The starting design was an antibody Fv modelled against a largely helical face of a DUF190 domain-containing protein from Massilia.

Target: MAIDLFCYSSNSKEELGLVIKGLSAQVEEFYSNKFIVSLAREASQIHHEIAMEHGLNARSLFLIRVNEKNAVEELPELVSMVKNIVGGNKVIVLLENEKLL

Starting design: VH: DVQLQESGPSLVKPSQTLSLTCSVTGDSDTSHFISWIRKFPGNRLEYMGYVSFTGRTGYNPSLKSRISITRDTSKNQYYLDLNSVTTEDTATYYCANALHTYWGQGTLVTVSA VL: DIVLTQSPATLSVTPGNSVSLSCRASQSVSYLLHWYQQKSHESPRLLIKYTPLLESGIPSRFSGSGSGTDFTLSINSVETEDFGMYFCQQGYRLPHTFGGGTKLEIK

In silico complex, binder last:
Amino acid sequence: MAIDLFCYSSNSKEELGLVIKGLSAQVEEFYSNKFIVSLAREASQIHHEIAMEHGLNARSLFLIRVNEKNAVEELPELVSMVKNIVGGNKVIVLLENEKLL
Amino acid sequence: DVQLQESGPSLVKPSQTLSLTCSVTGDSDTSHFISWIRKFPGNRLEYMGYVSFTGRTGYNPSLKSRISITRDTSKNQYYLDLNSVTTEDTATYYCANALHTYWGQGTLVTVSA
Amino acid sequence: DIVLTQSPATLSVTPGNSVSLSCRASQSVSYLLHWYQQKSHESPRLLIKYTPLLESGIPSRFSGSGSGTDFTLSINSVETEDFGMYFCQQGYRLPHTFGGGTKLEIK
């Protein structure tokens, strides 16, 4: 069973794309293959509505897949890294597109 | 929001172990990486290493035989131990919450006989 | 270790003028290049992360550019509070080394 983190951002797709290059490199260094970071995508109408339920005007998003079962214990640290790199007021992270982290 | 404060001795004799504590307070600090960085006389900065929330560490290879970075999750404190110091270890020591805006004020440690 | 070479070592500028500070890496660090300001008796302050991303609370007169091995910090219309040391740091490989710094001083 795959676990996905939906990371919604108020950055444009282009801005988020630059951030993701840095984030992907750091995730590889600290976690190896435990997490897989997707490319940036533009937020659809549905994505925008979901993010707005949590107070973010999302323009873009990306996903992080939990690739190993034992990586779940490291999620708090990963989420903190995402918020610090992307900007805490510019990103929200939803576990399985439902639970705000 | 997040505040970091270094504490420990300001004077250490050669061959002893330098031990410092980083105390972290604020809303989001329990999930962050903590790094130790030092600044030598002459304004050279050296990255010493980090410890993660789950206890993973990464050390500067030049220090690997002498350095230990640990944490106590119940106290939200992070520790630097540097063994077998020499006068070349005299520096201002900082803890920082990764590469973000949160740095401690720094503590000057002098290594002298 | 990845060596970061900052130039010039000292840069004198009259407030109101613009400046550029260089940071060159001995091997590619992709976009994982960060800039810090440090004034006398203060801790370093993160200005720019991941090459062009301005940290929250930093004035927009600061900007960063580059990729790979060549990076630039630009300050448009330098203000008196901008004088001090500027360091680059790479986050690509441990140890996350710093450059030797550029001192920005009043002309």

Numbering runs sequentially along each chain, and residues without a VH or VL label belong to the target. VH F33 lay against F30, E77 and M81, CDR-H2 gathered around the acidic pair E74 and E77, and VH H32 hydrogen-bonded to N84. The light chain covered the helix from L18 to E29 and also reached I85. All the structures and effects described here come from computational prediction and scoring of the interface, with nothing measured experimentally.

Round 1 tried VH H32D in CDR-H1, and predicted binding was greatly reduced. Histidine had bonded to N84, but the aspartate variant could not be placed reliably on the target. A negative charge near E77 may be unfavorable, though there were no new contacts to check that against.

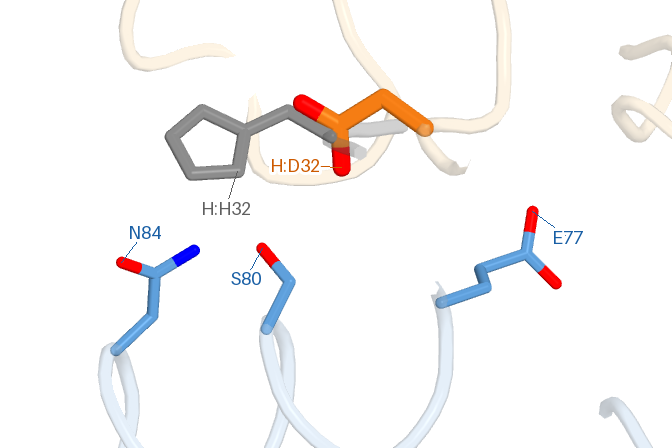
VH H32D is shown with the old side chain gray, the new one orange, and target E77, S80 and N84 blue. Only one of the repeated predictions is pictured each time, with dashes for its possible hydrogen bonds; the description keeps to bonds found in a majority of the models.

In round 2, VH S52T in CDR-H2 left predicted binding essentially unchanged. Threonine kept the hydrogen bond to E77 and, with its extra methyl group, added packing against F30 and E77. Either small hydroxyl side chain seemed adequate, and serine stayed.

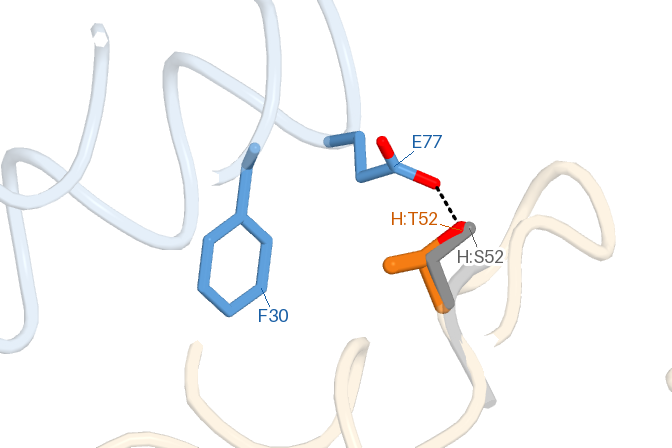
VH S52T is shown beside target F30 and E77.

Round 3 put VL L32P into CDR-L1, with little change in predicted binding. Leucine had rested on G22 and A25, whereas proline only grazed Q26. Elsewhere, the VH S31 backbone gained a hydrogen bond to S80. Either that compensated or the leucine contributed little, and the starting design remained the current lead.

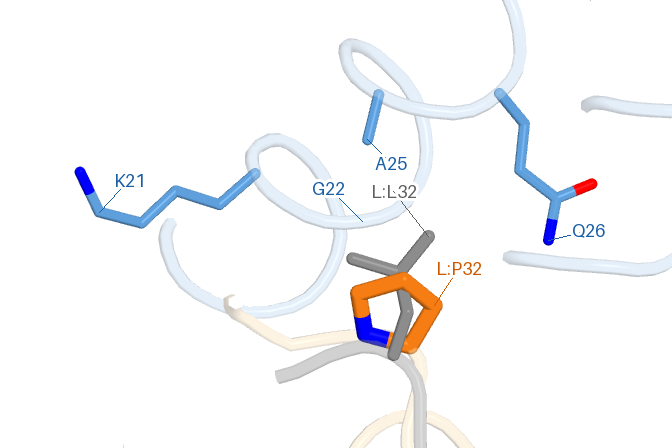
VL L32P appears with target K21, G22, A25 and Q26.

Round 4 combined VH A98L in CDR-H3 with VL G91S in CDR-L3, and predicted binding improved. Alanine had made no consistent contact, while leucine reached F30, M81 and I85, a hydrophobic patch suited to a larger nonpolar side chain. VL position 91 went from brushing Q26 and E29 to forming a backbone hydrogen bond with Q26, and VH T54 gained a hydrogen bond and packing with E77. Either substitution could have supplied the benefit, and both were carried forward.

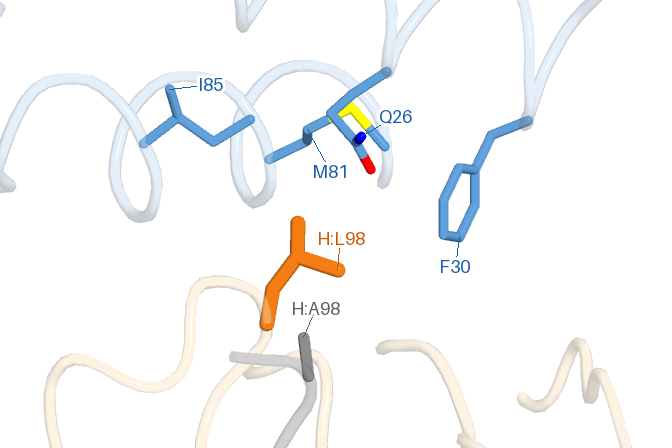
VH A98L is drawn among target Q26, F30, M81 and I85.

The pair in round 5, VL Y50I in CDR-L2 and VL S91V, was predicted to impair binding. Isoleucine kept the tyrosine's contact with I85 but lost G22, and valine lacked the backbone bond to Q26. The binder also shifted, picking up contacts at E73 and N84 while VH S52 and VH T54 lost hydrogen bonds to E77 and VH F33 left M81. The cost may therefore have been spread across both chains, and neither substitution was kept.

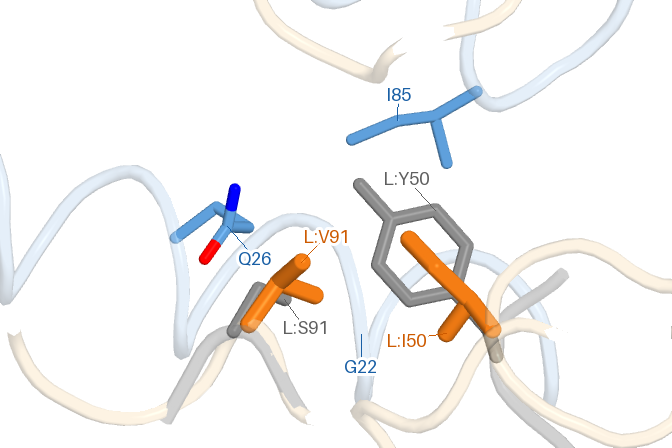
VL Y50I and VL S91V are shown near target G22, Q26 and I85, with the old binder overlaid on the new pose.

Round 6 made VH T54N in CDR-H2, which was predicted to improve binding. Threonine had packed against E77 and hydrogen-bonded to it. Asparagine did both, adding a backbone bond to E77 and a hydrogen bond to E74. Its amide reaches farther than a hydroxyl and can donate two hydrogen bonds, which probably suited this acidic surface. It joined the current lead.

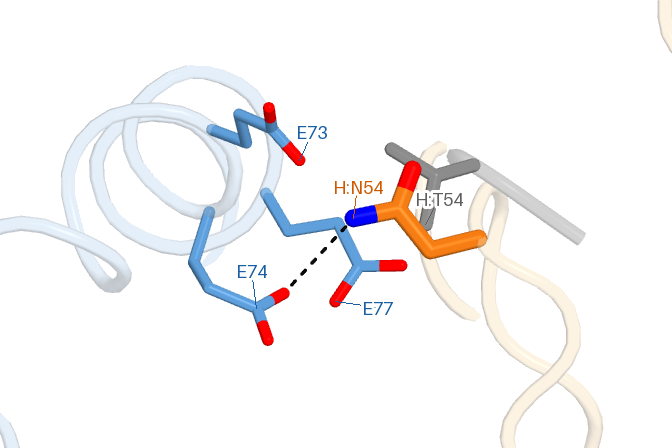
VH T54N is shown with target E73, E74 and E77.

Next door, VH F53R in round 7 left predicted binding about the same. The backbone of VH F53 had bonded to E77, whereas arginine made only glancing contact there, and VH H32 picked up packing on P76. Placing a positive charge near a glutamate produced no salt bridge here, and phenylalanine was retained.

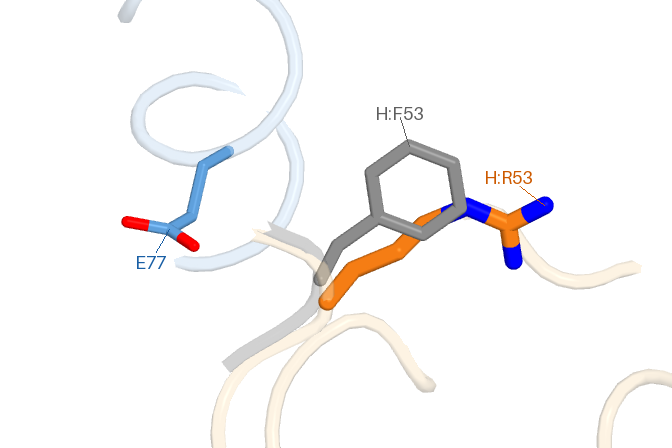
VH F53R appears next to target E77.

Round 8 paired VH H32N with VH F33G in CDR-H1, and predicted binding was reduced. In the current lead, histidine now lay against E77 and S80 and hydrogen-bonded to S80, but asparagine only skimmed them. Glycine offered a backbone bond to E77 in place of the ring's packing on F30, E77 and M81. Despite some new contacts elsewhere, VH D29 also lost its salt bridge to K83. Removing two rings plausibly left this surface poorly covered, though their shares could not be separated. The pair was dropped.

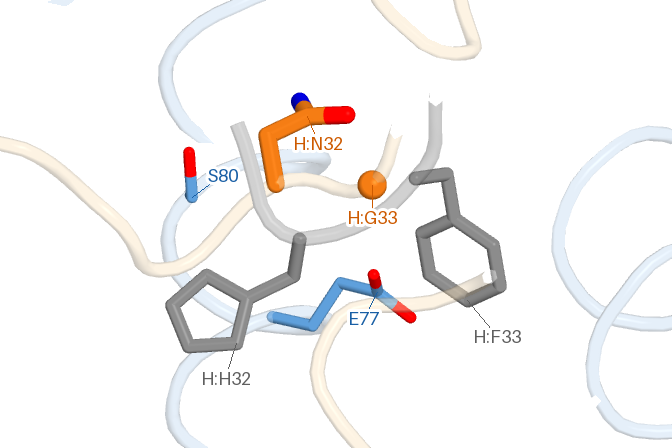
VH F33G and VH H32N are drawn with target E77 and S80, the old binder superimposed on the new pose.

With VH L98V and the CDR-L3 substitution VL R93Y in round 9, predicted binding was sharply reduced. Leucine had been packing against F30 and M81, while the shorter valine merely brushed N84. Arginine had only a marginal contact with E29, and tyrosine made no stable one. Lost hydrophobic reach would fit round 4, but removing a positive charge near E29 may also have mattered. The current lead stood.

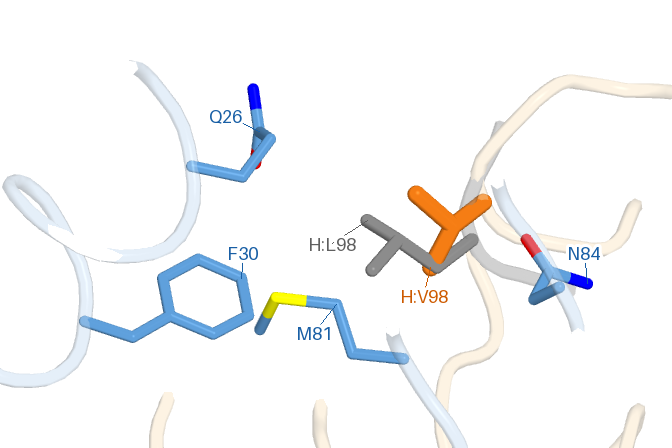
VH L98V is shown among target Q26, F30, M81 and N84.

Round 10 introduced VH T30L in CDR-H1 and improved predicted binding. Both residues packed against K83, although leucine may better match the hydrocarbon stretch of a lysine. The new contacts lay elsewhere: VH H32 met P76, VH N54 bonded to the E73 backbone, and VL S56 bonded to K90. That suggests a subtle resettling of the interface, since the local contact alone did not explain the gain. The leucine was carried forward.

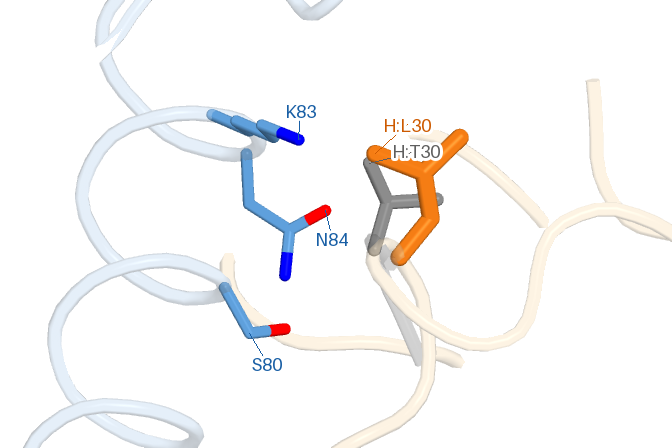
VH T30L appears alongside target S80, K83 and N84.

VH F33D, in round 11, was predicted to impair binding severely. Phenylalanine had covered F30, E77 and M81, and no dependable bound arrangement emerged with aspartate. A carboxylate would presumably fit poorly between hydrophobic side chains and a glutamate. The substitution was discarded.

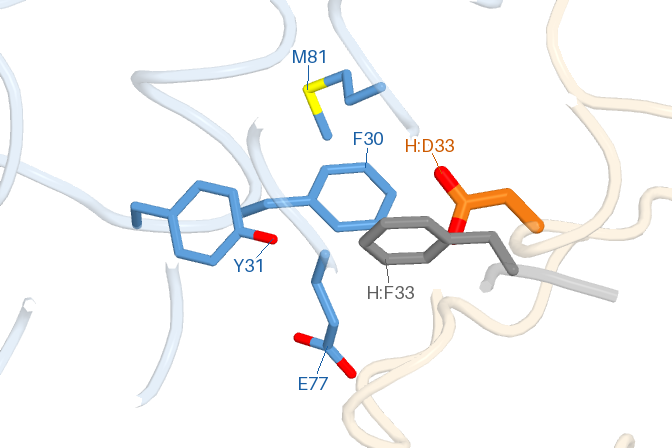
VH F33D is drawn with target F30, Y31, E77 and M81.

Round 12 applied VH H32D to the current lead, and predicted binding was greatly reduced, as in round 1. Histidine had spanned P76, E77 and S80, while aspartate held only S80, through packing and a hydrogen bond. Nearby contacts rearranged, with VH L30 leaving K83 and VH N54 losing E73. Reduced coverage and repulsion from E77 are both plausible causes, and histidine stayed.

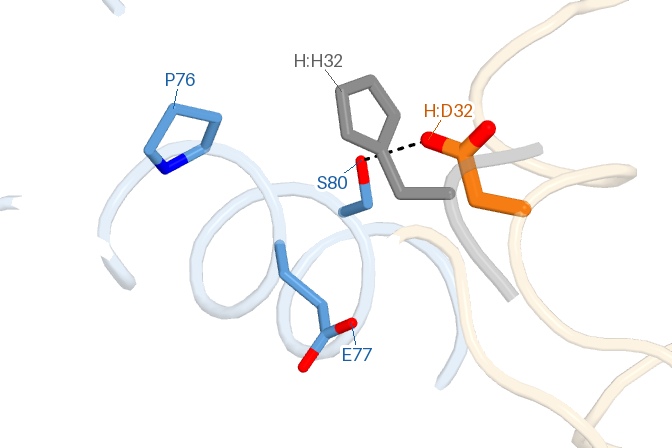
VH H32D is shown against target P76, E77 and S80.

Round 13 tested VL L94F in CDR-L3, and predicted binding was effectively unchanged. The leucine's backbone bond to E29 gave way to a faint contact, and the bonds from VL S91 to Q26 and VL H96 to E29 disappeared. New contacts from VL Y31 to L18 and VH R56 to F30 may have offset those losses. It was not adopted.

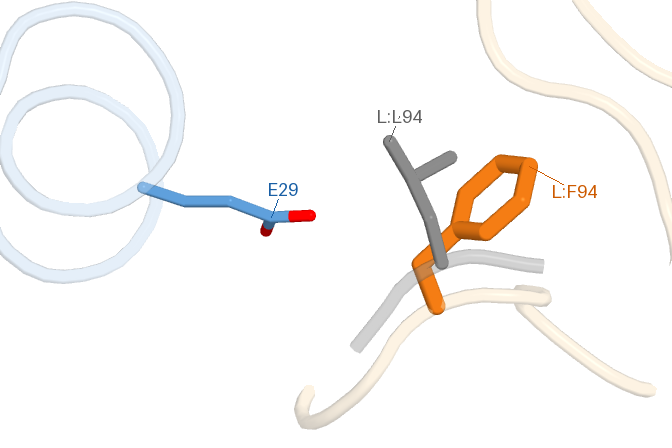
VL L94F appears beside target E29.

In round 14, VH T101S in CDR-H3 together with VL Y50V reduced predicted binding. Threonine and serine alike hardly reached N84. Tyrosine had lain across G22 and I85, but valine only grazed these and L18, and VL K49 lost its bond to the I85 backbone. Glycine leaves room on a helix surface that a broad ring can fill, which may explain both this result and round 5, although the tyrosine was never replaced alone. Both substitutions were set aside.

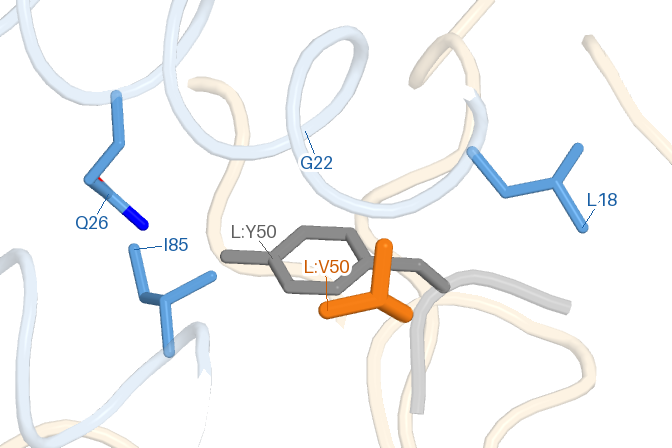
VL Y50V is drawn with target L18, G22, Q26 and I85.

Round 15 combined VH N54S with VL L32I and was predicted to impair binding. Serine still hydrogen-bonded to E77 but lacked asparagine's packing there and its reach to the E73 backbone. At VL position 32, contact moved from A25 to G22, while other light-chain contacts with V19, E29 and K90 were lost. The shorter donor is a reasonable suspect given round 6, but isoleucine may have contributed. Neither was kept.

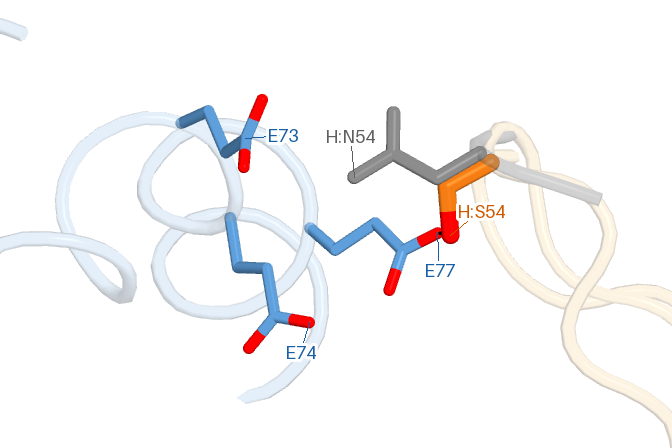
VH N54S is shown near target E73, E74 and E77.

The best design overall was the one from round 10, carrying VH T30L, VH T54N, VH A98L and VL G91S. Its predicted binding was greatly improved over the start, with moderate confidence in the modelled interface.

Final design: VH: DVQLQESGPSLVKPSQTLSLTCSVTGDSDLSHFISWIRKFPGNRLEYMGYVSFNGRTGYNPSLKSRISITRDTSKNQYYLDLNSVTTEDTATYYCANLLHTYWGQGTLVTVSA VL: DIVLTQSPATLSVTPGNSVSLSCRASQSVSYLLHWYQQKSHESPRLLIKYTPLLESGIPSRFSGSGSGTDFTLSINSVETEDFGMYFCQQSYRLPHTFGGGTKLEIK

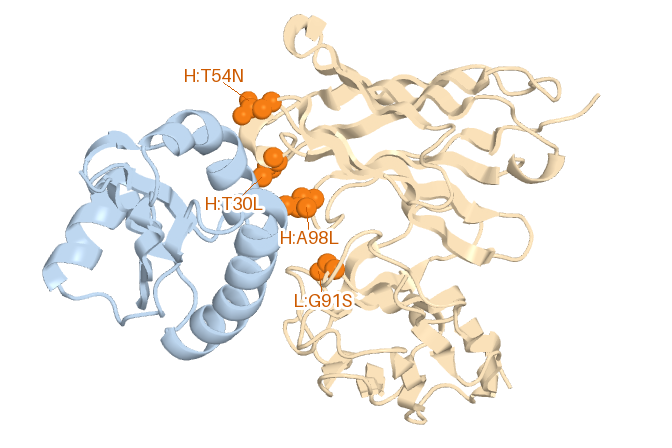
The whole final complex is shown with the target pale blue, the binder pale orange, and side chains that differ from the start as orange spheres.

Against this target, the predictions favor nonpolar bulk over F30, M81 and I85: an aromatic ring at VH 33, leucine at VH 98, and tyrosine at VL 50 extending to G22, although the evidence for the last two comes from paired substitutions. Around E73, E74 and E77 they favor hydrogen-bond donors, with asparagine at VH 54 and a small hydroxyl at VH 52, alongside the salt bridges of the unaltered VH R56. CDR-H1 did best with histidine at VH 32 across P76, E77 and S80, and leucine at VH 30 against K83. Serine at VL 91 accompanied a backbone bond to Q26, while VH 53, VL 32 and VL 94 each tolerated a quite different residue. The predictions argue most strongly against aspartate at VH 32 or VH 33, and more tentatively against shrinking the side chains that span the hydrophobic patch.